# Changing a minibinder's interface with translation initiation factor IF-1

The target was translation initiation factor IF-1: MAKKDGAIEVEGRVVEPLPNAMFRIELENGHKVLAHISGKMRQHYIRILPEDRVVVELSPYDLSRGRIVYRYK

The starting minibinder was: QSLEEYFRRVLYGKDPESEALREQLEYYVENPDSFLEFYAREYHKQGFSDAEIERYVEAMRRFLEAFREYLERERRRQ

Structure prediction before any mutation:
């Protein structure tokens, strides 16, 4: 399985939860993105709360949503 | 789900997820340079070459153009 071309991971802060395990995330300079929690984190029952620091995977080929792949403690 | 079906749900959906996606994408389409510049800086910070960055920014531009074209087509129907 090939890694996605051009995907980057950026740090952000959780602003608010949205339905379907989506979240609004604030990135550098106030830019906001929407992101789903990864299936792996969901399987491990990782809760995402407002103000949590997270890592979001972003793809240049689908700008509508990123994917949360890590939550800092 | 096709890209057009996705855009239709984003544009016309009444659920909070669709409303959030619409707001986000409409903002980016109206302010593409700010959005693209942010990503270009992130790619630079993470060590991607100028050639790679140009390719990825072009992909992002094409995505935004597709949504803008969809919006313009739908506005003509209204």
């Amino acid at each position: 399985m090939a890694k996605k071309d051009g995907a980057i991971e950026v740090e952000g802060r959780v602003v608010e939860p949205l339905p379907n395990a989506m979240f609004r995330i604030e990135l550098e300079n106030g830019h906001k993105v929407l992101a789903h929690i990864s299936g792996k984190m969901r399987q491990h029952y990782i809760r995402i709360l407002p103000e949590d620091r997270v890592v979001v995977e972003l793809s240049p080929y689908d700008l509508s949503r990123g994917r949360i792949v890590y939550r800092y403690k | 789900q096709s890209l057009e079906e996705y855009f239709r749900r984003v544009l016309y959906g009444k659920d909070p997820e669709s409303e959030a996606l619409r707001e986000q994408l409409e903002y980016y389409v109206e302010n593409p340079d700010s959005f693209l510049e942010f990503y270009a800086r992130e790619y630079h910070k993470q060590g991607f070459s100028d050639a790679e960055i140009e390719r990825y920014v072009e992909a992002m531009r094409r995505f935004l153009e597709a949504f803008r074209e969809y919006l313009e087509r739908e506005r003509r129907r209204q």

Nothing was measured in a lab; all structures and effects here are computer predictions.

## Helix 1 and the loop after helix 3

When Y6R was introduced, the predicted verdict for binding was improvement. In binder helix 1, Y6 had packed against the target's S64 and hydrogen-bonded to it. Arginine instead formed a salt bridge with the target's D62, and a close approach between binder R9 and target R65, both positive, disappeared. Better charge pairing with this target loop probably helped, and R6 was carried forward.

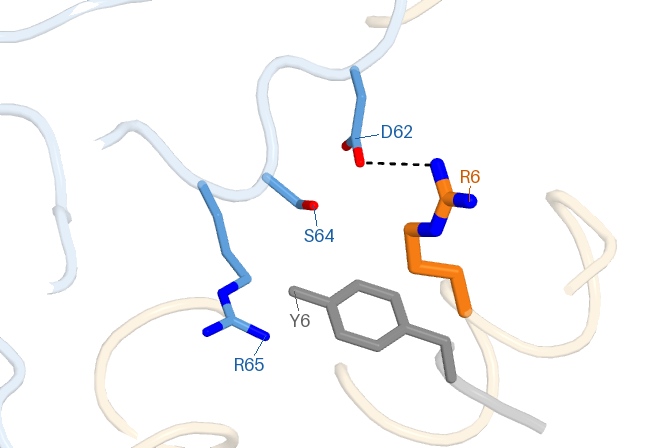
Y6R near target D62, S64 and R65, with the old side chain gray, the new one orange and target residues blue. These views use one predicted model apiece and draw its polar contacts as dashes; only those that persist from model to model count as bonds in the text.

The prediction placed F48Y about level with the best design so far. The loop residue F48 had only grazed the target's A7, whereas tyrosine, with its added hydroxyl, hydrogen-bonded to that residue's backbone. Such a bond may do little more than replace one to water. The change was not kept.

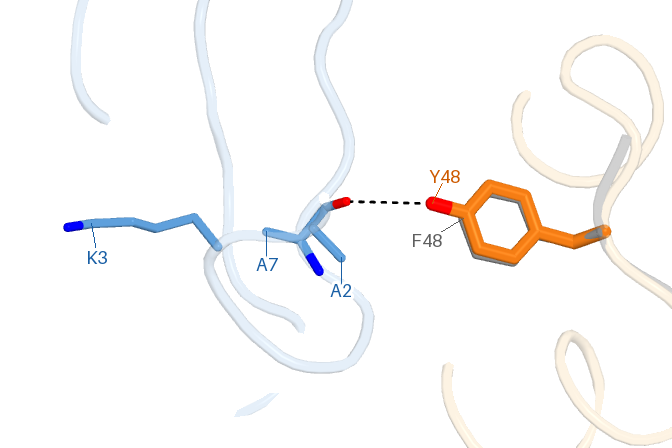
F48Y near target A2, K3 and A7.

Y27E+K45Y+G47L amounted to a large downgrade in predicted binding. Beforehand, binder Y27 had rested against target H31, binder K45 had brushed target E28, and binder G47 had no consistent partner. The variant could not be placed reliably, so no new contacts explained the result. Losing a loop glycine may have strained the backbone, but that change was not tested alone.

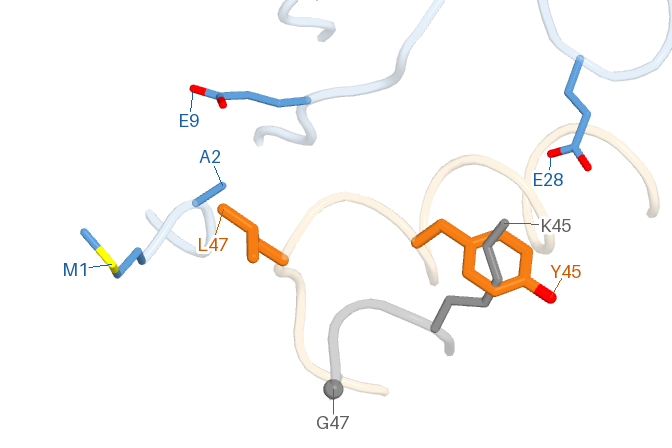
K45Y and G47L, laid onto the earlier design's pose, near target M1, A2, E9 and E28.

## The hydrophobic patch and the target's L63 loop

For F38W, predicted binding decreased. In binder helix 3, F38 had lain against the target's L27, E28 and N29. Tryptophan gave up E28 and also reached target V10, H31 and L58, but binder Y27 and S34 lost their contacts with H31, and binder Y39 lost L58. The larger ring seemed to gain contacts at its neighbours' expense.

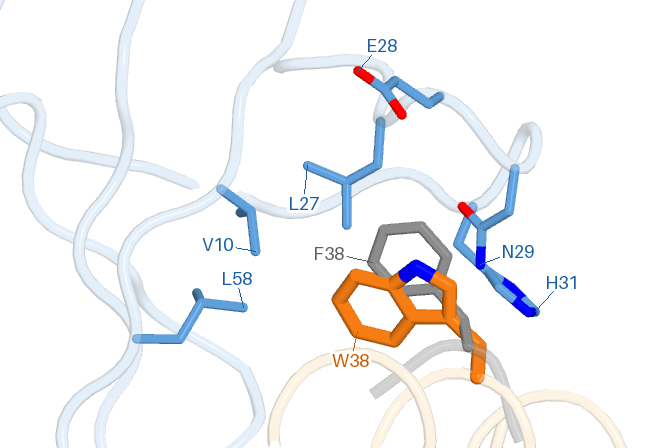
F38W among target V10, L27, E28, N29, H31 and L58.

In short, A20W+R41T+F63Y was a predicted setback. Binder W20 packed against target L34, which alanine had only skimmed, and position 41 stayed out of steady contact. In binder helix 4, Y63 retained the target's D62 and L63 but lost S64, while binder Y27 and S34 again let go of target H31. No single change could be blamed.

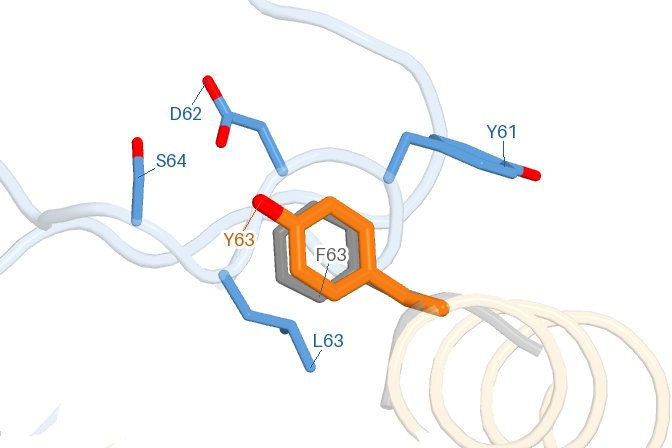
F63Y beside target Y61, D62, L63 and S64.

With E19R+F35V+F48Y introduced, the predicted verdict was a large improvement. Binder position 19 made no steady contact before or after, V35 gave up phenylalanine's packing against target L63, and Y48 again bonded to the backbone of target A7. Along binder helix 2, A20 now packed against target R24, E23 formed a salt bridge with it, and Q24 moved its hydrogen bond from the backbone of target K32 to that of L34.

A smaller side chain at 35 may have let the helices settle differently. F48Y alone had been neutral, which pointed toward the other changes or the combination. All three were carried forward.

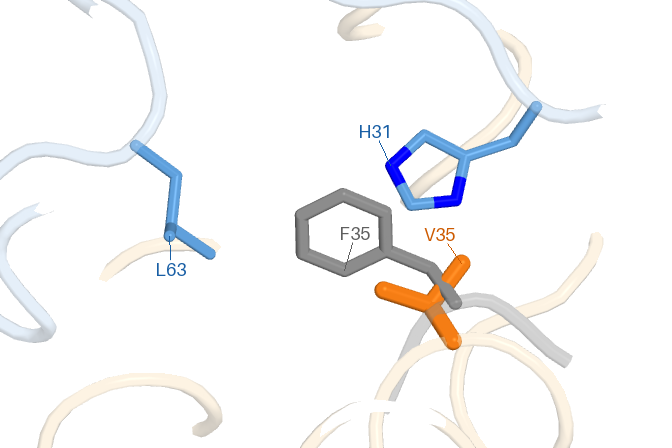
F35V near target H31 and L63.

The prediction put Y28I+F38W+Y39F below the best design so far. Binder Y28 and Y39 had each hydrogen-bonded to target H31 and packed against it and target L63. Binder I28 made no lasting contact, F39 lay against target I8 and L58, and W38 lost target E28 and H31. Stripping so much from around the histidine plausibly hurt, though the changes' separate shares were unknown.

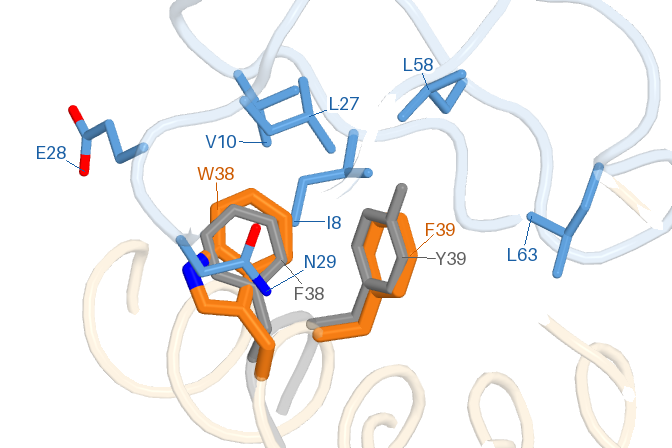
Y39F and F38W with target residues including I8, V10, L27, N29 and L58.

F38W alone, on this newer background, was also a downgrade to expected binding. Tryptophan picked up target V10 but lost E28 and H31, and binder Y28 and Y39 both stopped hydrogen-bonding to H31. Again, the extra bulk appeared to disturb nearby side chains.

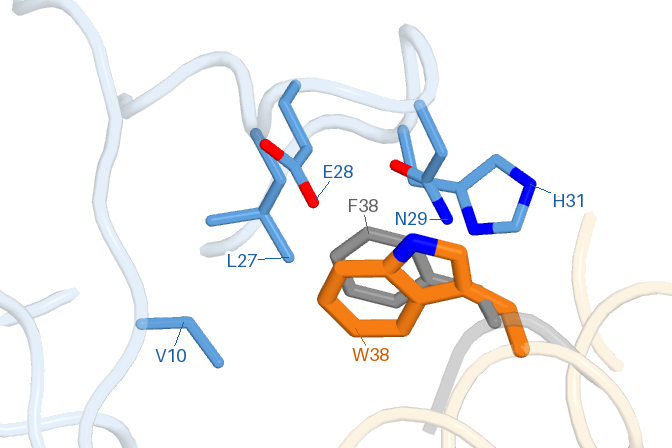
F38W beside target V10, L27, E28, N29 and H31.

## Helices 2 and 4 against the target's strand and loop

With Q24Y, modelled binding went down. Binder Q24 had bridged a target strand and loop by hydrogen-bonding to the backbones of L34 and L63. Tyrosine packed along target K32, V33 and L34 but kept only the bond to L63, and the salt bridge from binder E23 to target R24 vanished. Glutamine's slim amide, with separate donor and acceptor atoms, probably suited this gap better.

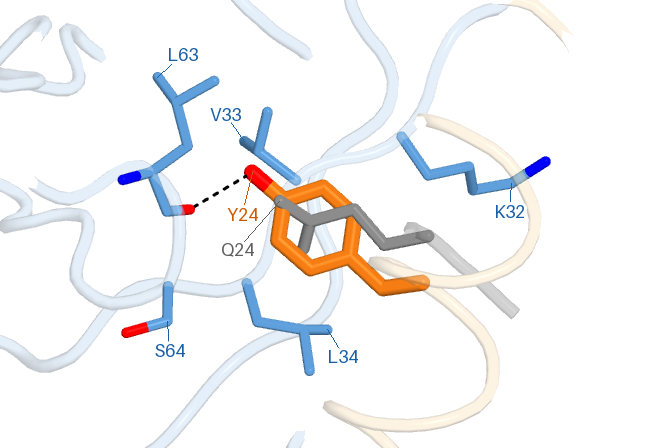
Q24Y among target K32, V33, L34, L63 and S64.

E17T came out as a computed setback. Binder E17 had packed against target L34, whereas threonine only brushed the target's L18, P19, M22 and L34. Glutamate's longer side chain may have supplied useful reach, and β-branched threonine is generally less comfortable in a helix.

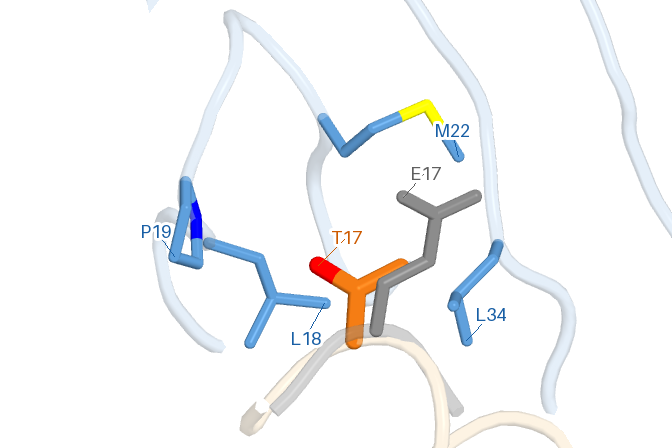
E17T near target L18, P19, M22 and L34.

Once M60I was introduced, the predicted verdict was impaired binding. Both side chains packed against the target's P60 and L63, but with isoleucine the binder lost a backbone-to-backbone hydrogen bond to P60. Flexible, unbranched methionine may have allowed the two main chains to sit closer.

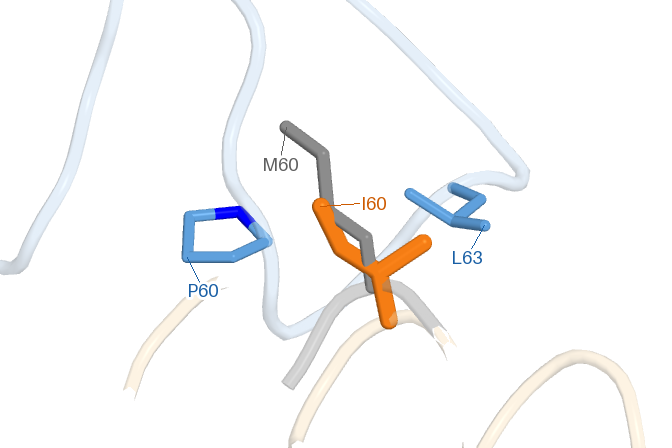
M60I against target P60 and L63.

## Around the target's H31

The calculation ranked Y27D above the best design so far. Binder Y27 had rested against target H31, and aspartate hydrogen-bonded to it instead. Binder N31 also came against the histidine, while binder Y28 left it to pack against target K32 and bond to its backbone. A compact acceptor apparently suited the imidazole better than a bulky ring did, and D27 was kept.

This design also lost the contact between binder A20 and target R24, as several poorer designs had, so that loss alone was a weak explanation for their results.

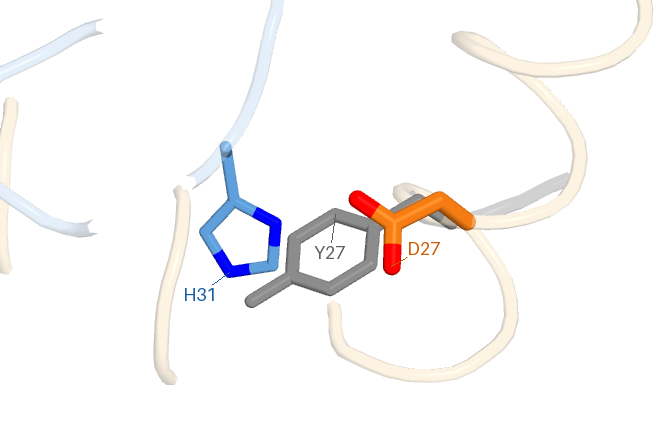
Y27D beside target H31.

Added to the D27 design, F38W counted as a downgrade to predicted binding. Both rings touched the target's V10, L27 and N29, so the difference seemed to lie nearby: binder N31 and S34 lost target H31, and binder Y28 shifted its packing from target K32 to H31. In every background tried, tryptophan rearranged the contacts around that histidine.

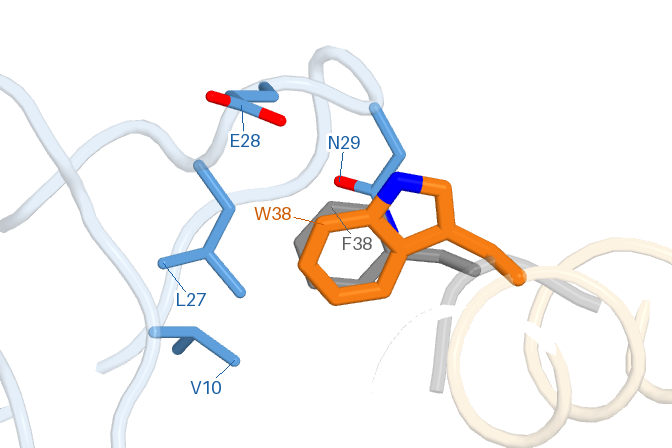
F38W near target V10, L27, E28 and N29.

For P32I, expected binding fell. Neither side chain at binder position 32 touched the target consistently, yet binder Y28 lost its hold on target K32, and binder S34 its hydrogen bond to target H31. Proline often fits the start of a helix, so it may have been setting the position of helix 3.

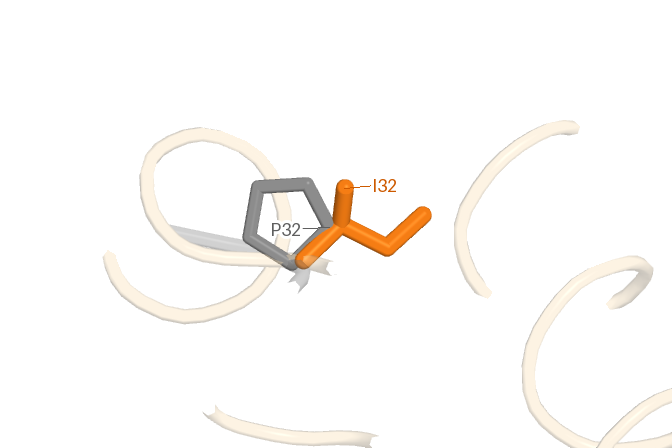
P32I, with no target residue close enough to be drawn.

## The edges of the interface

Taken together, E17Y+A20T+F63M was a large predicted setback. Binder Y17 added packing against target M22, and T20 settled against target L18 and R24. Binder M63, however, touched only target Y61, where phenylalanine had covered D62, L63 and S64. Losing that broad aromatic contact was a plausible cause, though it was never isolated.

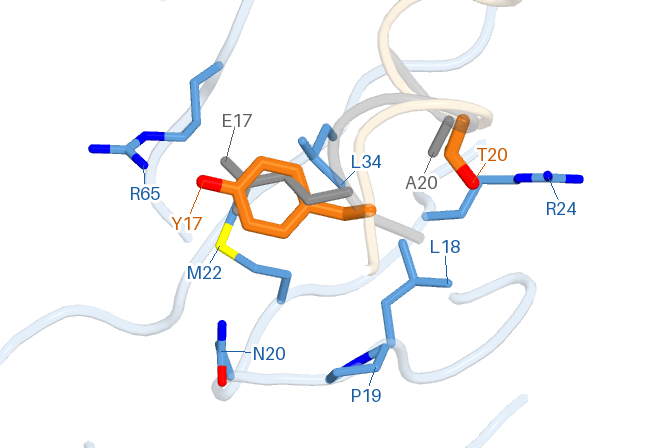
E17Y and A20T near target residues including L18, M22, R24 and L34.

When D50E was introduced, the predicted verdict was essentially no change. Neither acid at this position in binder helix 4 had a steady target partner, and the charge stayed the same. Binder L64 lost its contact with target L63 at no evident cost. D50 was retained.

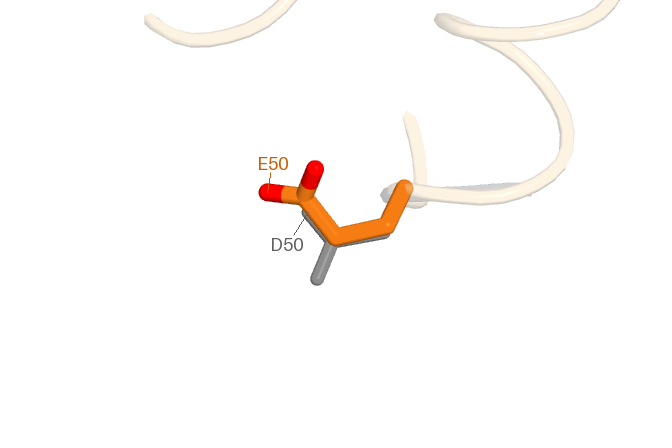
D50E, with no target residue near enough to be shown.

## The whole interface

The best design overall carried Y6R+E19R+Y27D+F35V+F48Y and was predicted to bind far better than the start, with a confidently modelled interface.

Its sequence was: QSLEERFRRVLYGKDPESRALREQLEDYVENPDSVLEFYAREYHKQGYSDAEIERYVEAMRRFLEAFREYLERERRRQ

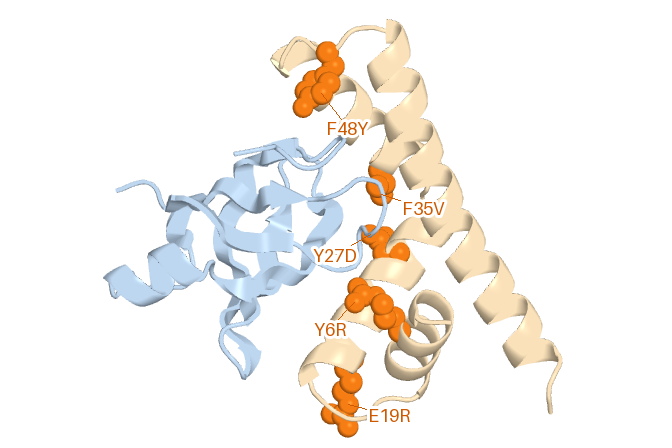
The final complex, with the target pale blue, the binder pale orange and side chains that differ from the start as orange spheres.

The predictions favored a hydrophobic centre, with binder F38, Y39 and Y43 covering the target's I8, V10, L27 and L58. Binder Y56, unbranched M60 and aromatic F63 lay along the target loop from P60 to S64.

Around that centre, they favored polar binder residues matched to specific target partners: a cation at 6 for D62, a small acceptor at 27 for H31, and glutamine at 24 for the backbones of L34 and L63. Glutamate at 17 fared better than threonine, and proline at 32 better than isoleucine. R19, V35 and Y48 were favored only as a set.

The predictions argued against tryptophan at binder position 38, tyrosine at 24 and the β-branched replacements tried at 17 and 60. Less certainly, since those changes came in groups, they argued against replacing G47 or F63. A bigger side chain that reached more of the target was often predicted to bind worse when its neighbours lost their own contacts.